# Tuning an antibody Fv against Enterococcus signal peptidase I

The starting design is an antibody Fv that sits across several strands and adjoining loops of Enterococcus signal peptidase I. All structures and effects described here are predictions, with no binding measurements behind them.

Target sequence: MIPTFTEGDRILIDKGKTPKRYELVTLDPLKKPKESYIKRVIGIPNDTIKIDKNTLYLETEDNKIVTVTLDASVANELKGLEKIPKNNYFVMGDNRNHSNDSRSFGLVSIKQIEGVAFFRYYPLNRIGLIQ

Starting design: VH: QVQLTESGPGLVAPSQSLSITCTVSGFSVSDYFLHWVRQPPGKGLEWLVVINPLGSKHYNSALKSRLSISKDNSKSQVFLKMNSLQTDDTAMYYCARLGQKQYWGQGTTLTVSS VL: DIELTQSPATLSVTPGDSVSLSCRASQSVKRSLHWYQQKSHESPRLLIKYADERASGIPSRFSGSGSGTDFTLSINSVETEDFGMYFCQQTRDYPYTFGGGTKLEIK

In silico complex, binder last:
């Protein structure tokens, strides 16, 4: 179970880290973390992808296929790709039913990623490493 | 370790149906694309069909009317069926997990002869 | 269906020679073109994926090039274990298709 953020959380980010699969990243400078700005990395550069109708089939470690339903516009945009390009990521929010993420806006570039979130320091009752 | 093993009838009469089973180990059939490929004696490879993780299927165009594929996740098996066999269906039949790494079965021979 | 045409049908060479095998697609497959080796009585073995990426464990004497419709597999200094059949395959569009193959044989 991957923890979700709530409004009011305050977090530390590592701006120098290359995002790894399943890490949480911030997409813009965040003065106050919100779910729509903090996303989980699902696809990383060089992952093989296949689009069939509106379903993304993403080949991850050990060739295991992760499946994701895309908006039709994103499916059409990604249909020509064979792999996730260098410096591009496929990201999803942990609240999958209410997240505006790569399923609706497509890949994000490393330039759109501020950093990797790794520690929540506020509120005090929820201090800890982000996993 | 990943293994795929095909088993089939070996010899079948013309006009009958083929049923070949691929039994896998070391991975879940629900997580991968699984393919069937055949090779007639002394000839090249012919892609037949794929079943994807969600159960969607794509078929060789020339053989679509005679082929079906299914899988049983609980038995770790993938099934190929082909109807109306003819002598030119004689071939080695391979089950394969194809991706950036590939795993092939050793194949099973089907002979269609009277 | 995307047709793949391999040439030549047969290459006869001496170990130590360098060779190039051709695969031409009837329409663009971008980089979704893969090369396989098959020795007698064996399952196919992936050599090159996505036009130019060597598969794991493949010696550096094998290399691939091309995109779109014209693709080449190169083998620098052929070794005795390299003799056998070579197939190209496209995975750009269903149905997936293989080329007819090139036989690499000892001269």
């Amino acid at each position: 179970m991957i923890p979700t953020f709530t409004e009011g959380d305050r977090i530390l980010i590592d701006k120098g880290k290359t995002p790894k699969r399943y890490e949480l990243v911030t997409l813009d400078p965040l003065k106050k973390p919100k779910e729509s700005y903090i996303k989980r990395v699902i696809g990383i550069p060089n992952d093989t992808i296949k689009i069939d109708k509106n379903t993304l089939y993403l080949e991850t470690e050990d060739n295991k296929i992760v499946t994701v339903t895309l908006d039709a516009s994103v499916a059409n945009e990604l249909k020509g790709l064979e792999k996730i390009p260098k410096n591009n990521y496929f990201v999803m929010g942990d609240n999958r039913n209410h997240s505006n993420d790569s399923r609706s806006f497509g890949l994000v570039s490393i330039k759109q990623i501020e950093g990797v979130a790794f520690f929540r320091y506020y509120p005090l009752n929820r201090i800890g490493l982000i996993q | 370790q990943v293994q795929l093993t095909e088993s089939g009838p070996g010899l079948v009469a013309p006009s009958q149906s083929l049923s070949i089973t691929c039994t896998v180990s070391g991975f879940s059939v629900s997580d991968y694309f699984l393919h069937w490929v055949r090779q007639p004696p002394g000839k090249g490879l012919e892609w037949l069909v794929v079943i994807n993780p969600l159960g969607s299927k794509h078929y060789n165009s020339a053989l679509k009317s005679r082929l079906s594929i299914s899988k049983d996740n609980s038995k770790s098996q993938v099934f190929l069926k082909m109807n109306s066999l003819q002598t030119d269906d004689t071939a080695m039949y391979y089950c394969a997990r194809l991706g950036q790494k590939q795993y092939w079965g050793q194949g099973t021979t089907l002979t269609v002869s009277s | 269906d995307i047709e793949l045409t391999q040439s030549p049908a047969t290459l006869s060479v001496t170990p130590g020679d360098s060779v190039s095998l051709s695969c031409r697609a009837s329409q663009s497959v971008k980089r979704s073109l893969h090369w396989y080796q098959q020795k007698s009585h064996e399952s196919p073995r992936l050599l090159i994926k996505y036009a130019d990426e060597r598969a794991s464990g493949i010696p550096s004497r094998f290399s691939g090039s091309g995109s779109g419709t014209d693709f080449t597999l190169s083998i620098n200094s052929v070794e005795t274990e390299d003799f056998g059949m070579y197939f190209c395959q496209q995975t750009r569009d269903y149905p997936y298709t293989f080329g007819g193959g090139t036989k690499l044989e000892i001269k």

Numbering runs sequentially along each chain, without an antibody scheme. Heavy-chain Phe33, Pro53 and Leu54 cover a largely nonpolar patch formed by target Tyr57, Ile65 and Thr67, while CDR-H3 hydrogen-bonds to target Thr48, Glu59, Asp62 and Asn63. The light chain faces the charged target residues Lys50, Glu82 and Lys83. Each variant is built from and compared with the parent sequence, meaning the best design so far.

## 1. Light-chain Arg31 to Glu and Arg92 to Gln

Light-chain Arg31 makes a backbone hydrogen bond to target Glu82, and light-chain Arg92 grazes target Lys50 and Gly80. Replacing both is predicted to be very harmful. No reliable binding mode emerges, so neither mutation can be singled out.

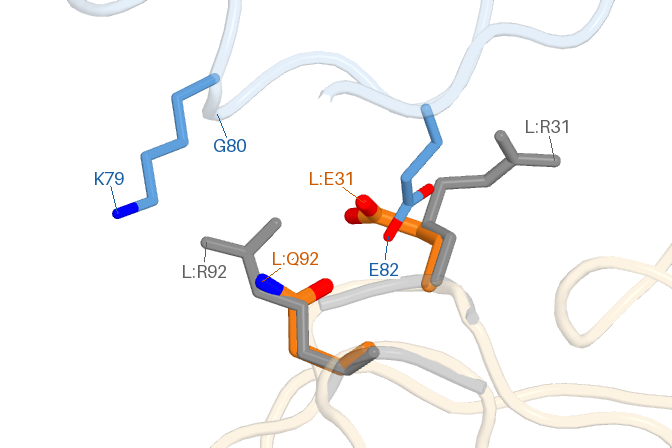
Light-chain Arg31 to Glu and Arg92 to Gln, overlaid on the parent pose near target Lys79, Gly80 and Glu82, with old side chains gray, new ones orange and target residues blue. These views use one predicted model apiece and draw its polar contacts as dashes; the text counts only contacts that most of the models share.

## 2. Heavy-chain Arg97 to Tyr and light-chain Val29 to Arg

Heavy-chain Arg97 hydrogen-bonds to the backbone of target Asp62, while light-chain Val29 only brushes target Glu82. Predicted affinity decreases sharply. The Fv cannot be placed with confidence, perhaps partly because tyrosine lacks arginine's charge beside an acidic residue.

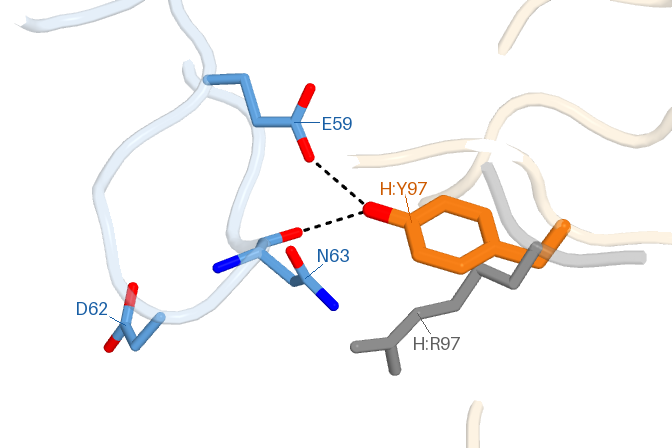
Heavy-chain Arg97 to Tyr, with target Glu59, Asp62 and Asn63.

## 3. Light-chain Arg31 to His and Tyr50 to Glu

Light-chain Tyr50 rests against target Lys83, and light-chain Arg31 has its backbone bond to target Glu82. The pair is computed to be strongly unfavorable. The pose is uncertain, so although glutamate could in principle pair with lysine, nothing shows that it replaces the ring's packing.

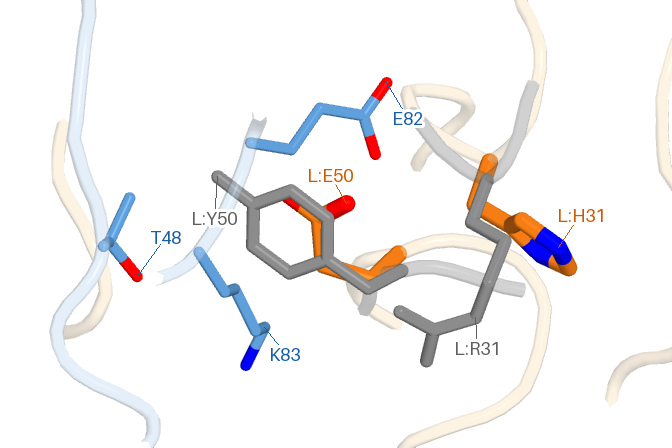
Light-chain Arg31 to His and Tyr50 to Glu, with target Thr48, Glu82 and Lys83.

## 4. Heavy-chain Phe33 to Leu and light-chain Arg31 to Tyr

Heavy-chain Phe33 lies against target Tyr57 and Ile65, while light-chain Arg31 bonds to target Glu82. A large decrease in predicted affinity follows. There is no dependable structure to inspect, but leucine may cover the patch less well than a flat ring.

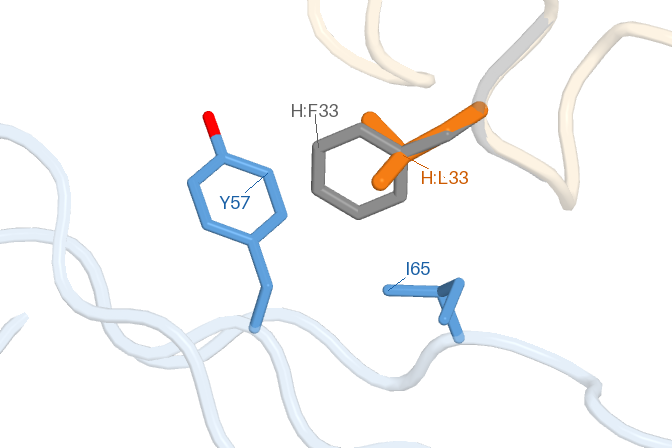
Heavy-chain Phe33 to Leu, overlaid on the parent pose near target Tyr57 and Ile65.

## 5. Heavy-chain Arg97 to Asn and Lys101 to Phe

Heavy-chain Arg97 holds the backbone of target Asp62, and heavy-chain Lys101 meets target Asn63 through packing and a backbone hydrogen bond. These mutations are predicted to be very harmful. The binding mode is unresolved, and removing two positive charges near target Glu59 and Asp62 is a plausible cause.

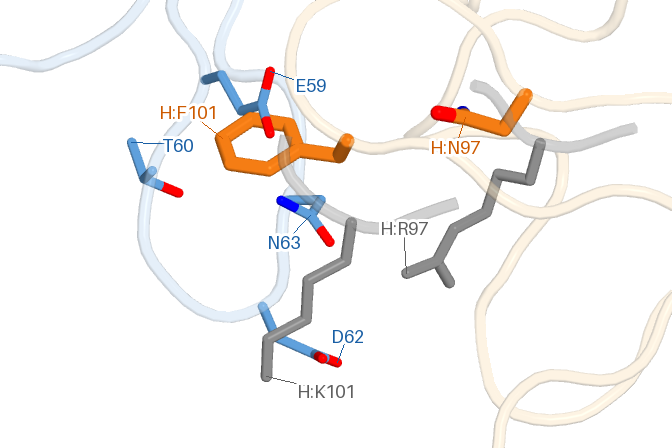
Heavy-chain Arg97 to Asn and Lys101 to Phe, overlaid on the parent pose near target Glu59, Asp62 and Asn63.

## 6. Heavy-chain Phe33 to Trp and light-chain Arg92 to Ile

Heavy-chain Phe33 covers target Tyr57 and Ile65, whereas light-chain Arg92 skims target Lys50 and Gly80. Predicted affinity decreases steeply. No convincing complex forms. Tryptophan may be too bulky here, though the lost arginine could also matter.

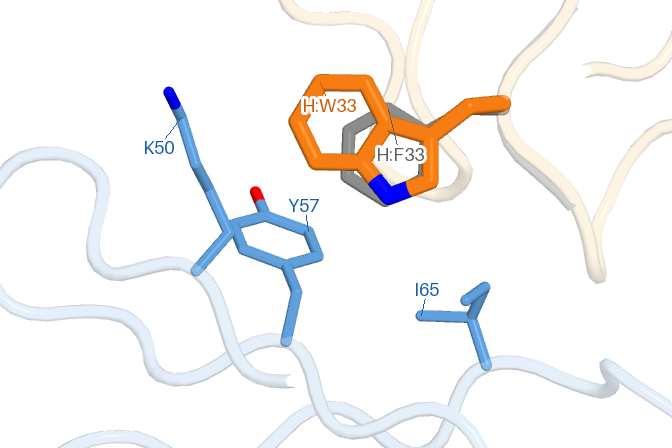
Heavy-chain Phe33 to Trp, with target Lys50, Tyr57 and Ile65.

## 7. Heavy-chain Asp31 to Glu and Gly99 to Ala

Heavy-chain Asp31 forms a salt bridge with target Lys64 and a backbone-to-backbone hydrogen bond with target Ile65. Heavy-chain Gly99 just reaches target Glu59. The variant is computed to be highly unfavorable. Each mutation adds only one carbon, yet the pose becomes unreliable, suggesting tight limits on space or loop shape.

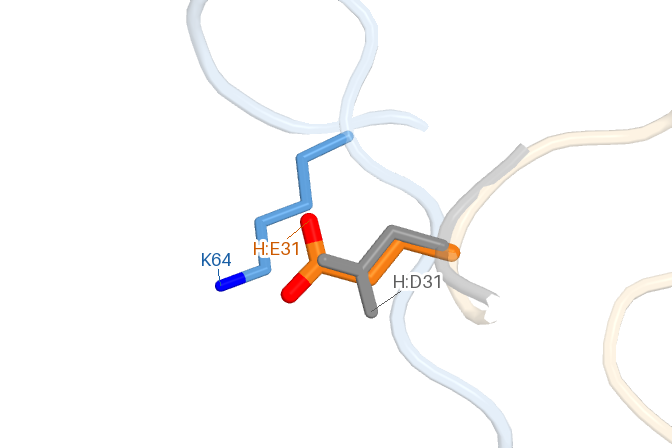
Heavy-chain Asp31 to Glu, overlaid on the parent pose near target Lys64.

## 8. Heavy-chain Asn52 to Trp and Gln100 to Arg

Heavy-chain Asn52 touches and hydrogen-bonds to target Tyr57, and heavy-chain Gln100 hydrogen-bonds to target Thr48 and Glu59. Predicted affinity increases, and this variant becomes the parent sequence.

The tryptophan spreads across target Lys50, Asp52 and Tyr57. The arginine keeps the glutamine's contacts and adds a hydrogen bond to the backbone of target Asn46, despite approaching the like charge of target Lys83. Heavy-chain Ser56 replaces heavy-chain His58 as the partner of target Asp52, heavy-chain Phe33 reaches target Lys50, and light-chain Tyr50 bonds to target Thr48. The heavy-chain Asp31 salt bridge and the bond from light-chain Thr91 to target Lys50 disappear. Broader packing and longer reach probably outweigh these losses, though the two mutations cannot be separated.

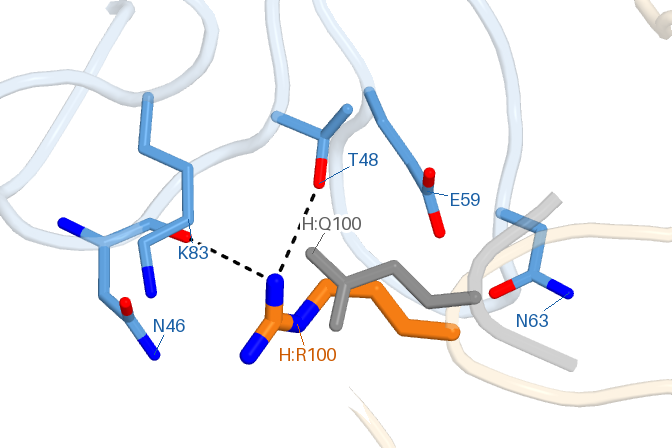
Heavy-chain Gln100 to Arg, with target Asn46, Thr48, Glu59 and Lys83.

## 9. Heavy-chain Phe33 to Tyr and Pro53 to Ile

Both original residues contact target Tyr57 and Ile65, and the phenylalanine also meets target Lys50. The combination is predicted to be severely harmful. With no trustworthy pose, crowding by the added hydroxyl and loss of proline's rigidity both remain possible.

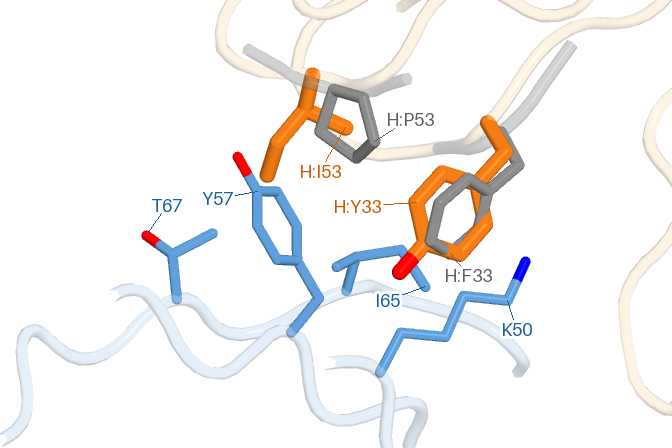
Heavy-chain Phe33 to Tyr and Pro53 to Ile, with target Lys50, Tyr57, Ile65 and Thr67.

## 10. Light-chain Arg31 to Asp and Ala55 to Asn

Neither residue has a lasting target contact in the parent sequence. The mutations are computed to be favorable, and both are carried forward. Light-chain Asp31 forms a salt bridge with target Lys83, although it also lies near the negative target Glu82, against which light-chain Arg92 stops packing. Light-chain Asn55 remains unengaged, making the new salt bridge the likelier explanation.

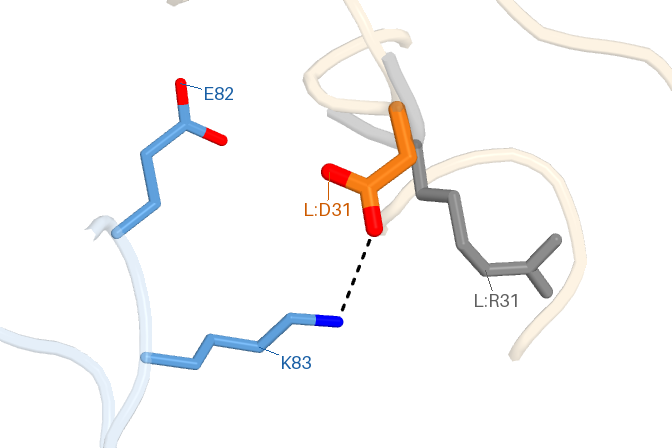
Light-chain Arg31 to Asp, with target Glu82 and Lys83.

## 11. Heavy-chain Trp52 to Leu and Leu54 to Pro

Heavy-chain Trp52 spans target Lys50, Asp52 and Tyr57, and heavy-chain Leu54 covers target Tyr57 and Thr67. Predicted affinity decreases. Both replacements touch only target Tyr57, and light-chain Asp31 loses its salt bridge. Other contacts rearrange, apparently without making up for the reduced coverage.

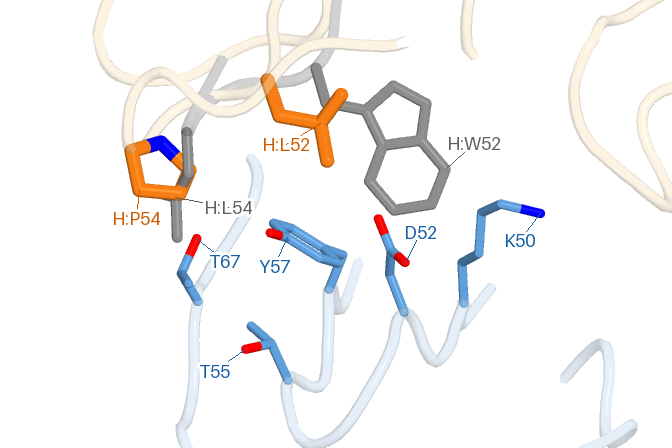
Heavy-chain Trp52 to Leu and Leu54 to Pro, with target Lys50, Asp52, Tyr57 and Thr67.

## 12. Light-chain Arg92 to Lys and Tyr96 to Ser

Light-chain Arg92 now forms a salt bridge with target Glu82, and light-chain Tyr96 hydrogen-bonds to target Lys50. The changes are predicted to be harmless but offer no clear gain, so the parent sequence stays. Lysine preserves the salt bridge and adds packing, while serine loses the hydrogen bond, which may therefore be dispensable.

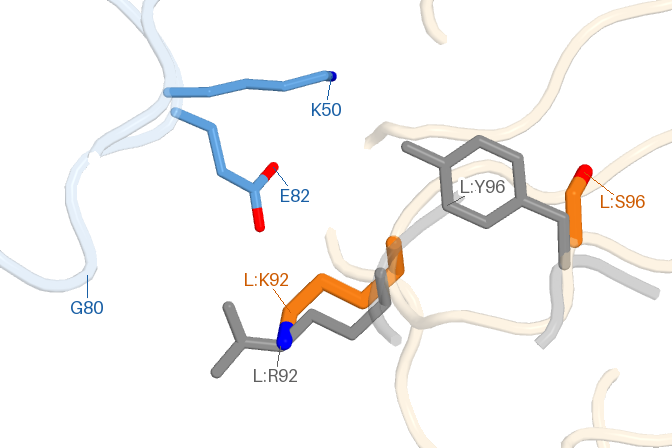
Light-chain Arg92 to Lys and Tyr96 to Ser, with target Lys50, Gly80 and Glu82.

## 13. Heavy-chain Lys57 to Ala and light-chain Ser32 to Asn

Heavy-chain Lys57 has no persistent target contact, and light-chain Ser32 hydrogen-bonds to target Glu82. This pair is computed to be unfavorable. Asparagine keeps that bond, but heavy-chain Ser56 releases target Asp52 and light-chain Glu53 releases target Lys83, suggesting an indirect shift in fit.

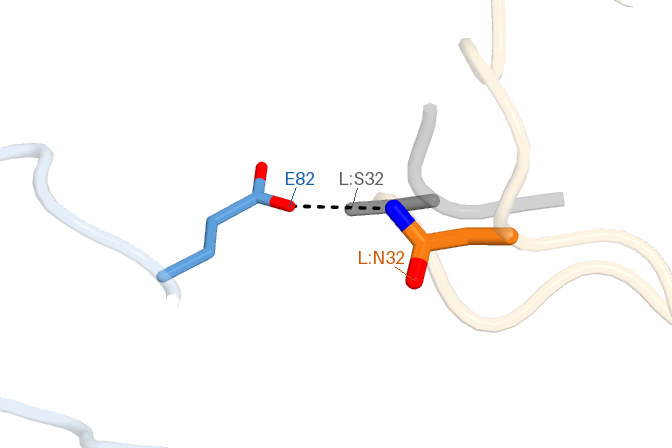
Light-chain Ser32 to Asn, with target Glu82.

## 14. Heavy-chain Arg100 to Thr and light-chain Glu53 to Ser

Heavy-chain Arg100 links target Asn46, Thr48 and Glu59, while light-chain Glu53 pairs with target Lys83. Predicted affinity decreases greatly. Threonine bonds to target Asn63 instead, and serine finds no steady partner. Light-chain Asp31 also loses its salt bridge, and light-chain Tyr50 its hydrogen bond. The shorter side chains seem unable to sustain this polar network.

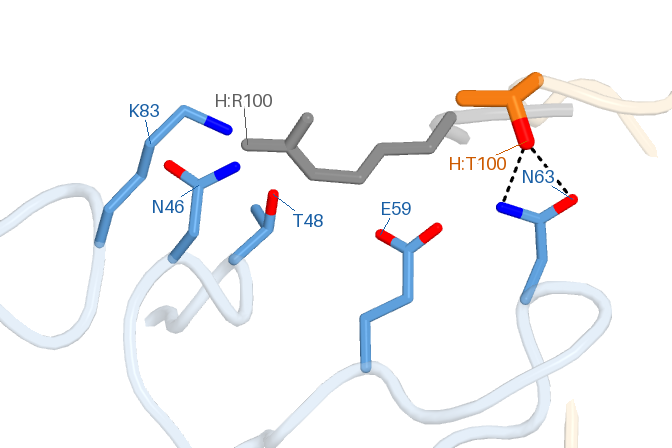
Heavy-chain Arg100 to Thr, with target Asn46, Thr48, Glu59 and Asn63.

## 15. Heavy-chain Leu54 to Ala and Gln102 to Asn

Heavy-chain Leu54 sits on target Tyr57 and Thr67, and heavy-chain Gln102 grazes target Asn63. Shortening both is predicted to be very harmful. Asparagine keeps the marginal contact, but alanine no longer reaches target Thr67. As in variant 11, that lost packing is a likely contributor.

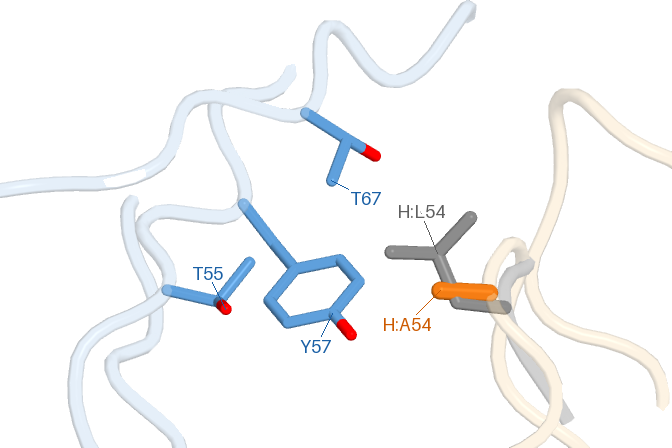
Heavy-chain Leu54 to Ala, with target Thr55, Tyr57 and Thr67.

## 16. Heavy-chain Tyr32 to Ser and Pro53 to Val

Heavy-chain Tyr32 lies along target Asn63 and Lys64, and heavy-chain Pro53 against target Tyr57 and Ile65. The result is computed to be strongly unfavorable. Serine merely brushes target Ile65, whereas valine retains proline's contacts and adds target Thr67. Heavy-chain Arg97 also engages target Asn63. The missing ring, or a looser CDR-H2, may outweigh these additions.

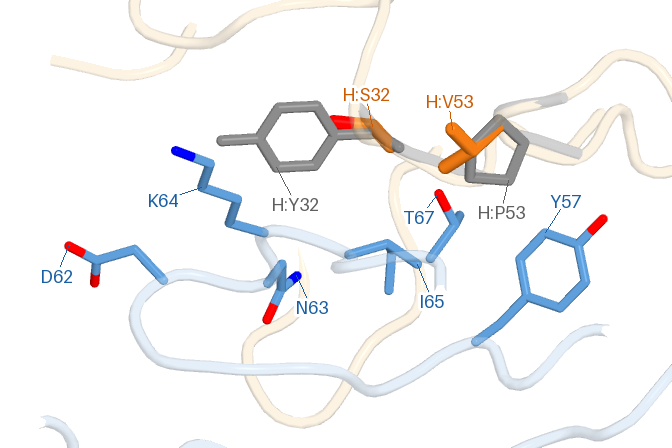
Heavy-chain Tyr32 to Ser and Pro53 to Val, with target Tyr57, Asn63, Lys64, Ile65 and Thr67.

## 17. Heavy-chain Trp52 to Phe and light-chain Asn55 to Ala

Heavy-chain Trp52 covers target Lys50, Asp52 and Tyr57, while light-chain Asn55 has no stable target partner. Predicted affinity is essentially unchanged, and the parent sequence is kept. Phenylalanine still contacts target Asp52 and Tyr57, suggesting that a smaller ring suffices and that light-chain Asn55 contributes little.

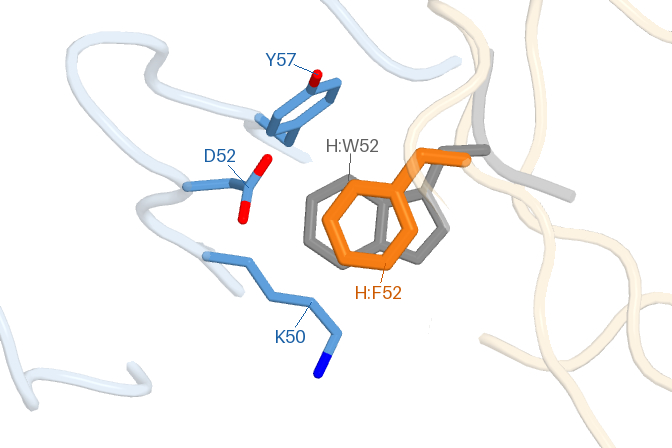
Heavy-chain Trp52 to Phe, with target Lys50, Asp52 and Tyr57.

## What this target wants from a binder

The best design is variant 10, which carries heavy-chain Asn52 to Trp and Gln100 to Arg, plus light-chain Arg31 to Asp and Ala55 to Asn. It is computed to be far more favorable than the start, with a confidently modelled interface.

Final design: VH: QVQLTESGPGLVAPSQSLSITCTVSGFSVSDYFLHWVRQPPGKGLEWLVVIWPLGSKHYNSALKSRLSISKDNSKSQVFLKMNSLQTDDTAMYYCARLGRKQYWGQGTTLTVSS VL: DIELTQSPATLSVTPGDSVSLSCRASQSVKDSLHWYQQKSHESPRLLIKYADERNSGIPSRFSGSGSGTDFTLSINSVETEDFGMYFCQQTRDYPYTFGGGTKLEIK

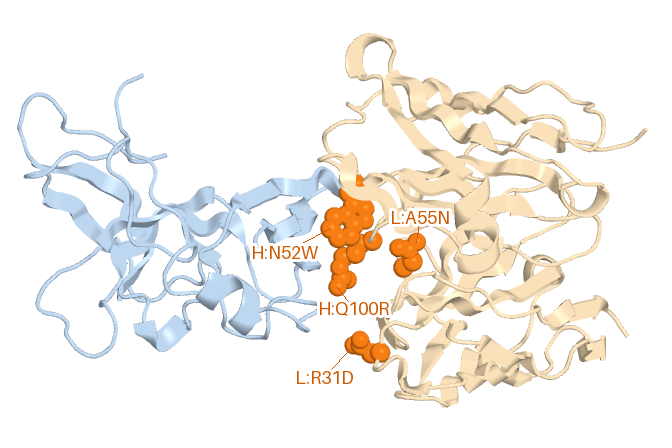
The whole final complex, with the target pale blue, the binder pale orange and side chains that differ from the start as orange spheres.

Around target Tyr57, the predictions favor broad nonpolar coverage from heavy-chain Phe33, Pro53, Leu54 and an aromatic residue at heavy-chain position 52. Along target Asp62 to Lys64, they favor heavy-chain Asp31 and Tyr32 for packing, with heavy-chain Arg97 and Lys101 forming salt bridges to target Asp62. The long heavy-chain Arg100 supplies hydrogen bonds to target Asn46 and Thr48. Light-chain Asp31 and Glu53 complement target Lys83, while the small light-chain Ser32 and a positive residue at light-chain position 92 suit target Glu82.

Because the mutations come in pairs, single-position lessons remain inferences. Light-chain positions 55 and 96 appear tolerant. The predictions argue against replacing heavy-chain Phe33 even with similar residues, shortening heavy-chain Tyr32, Leu54 or Arg100, and removing the charges that face target Asp62 and Lys83.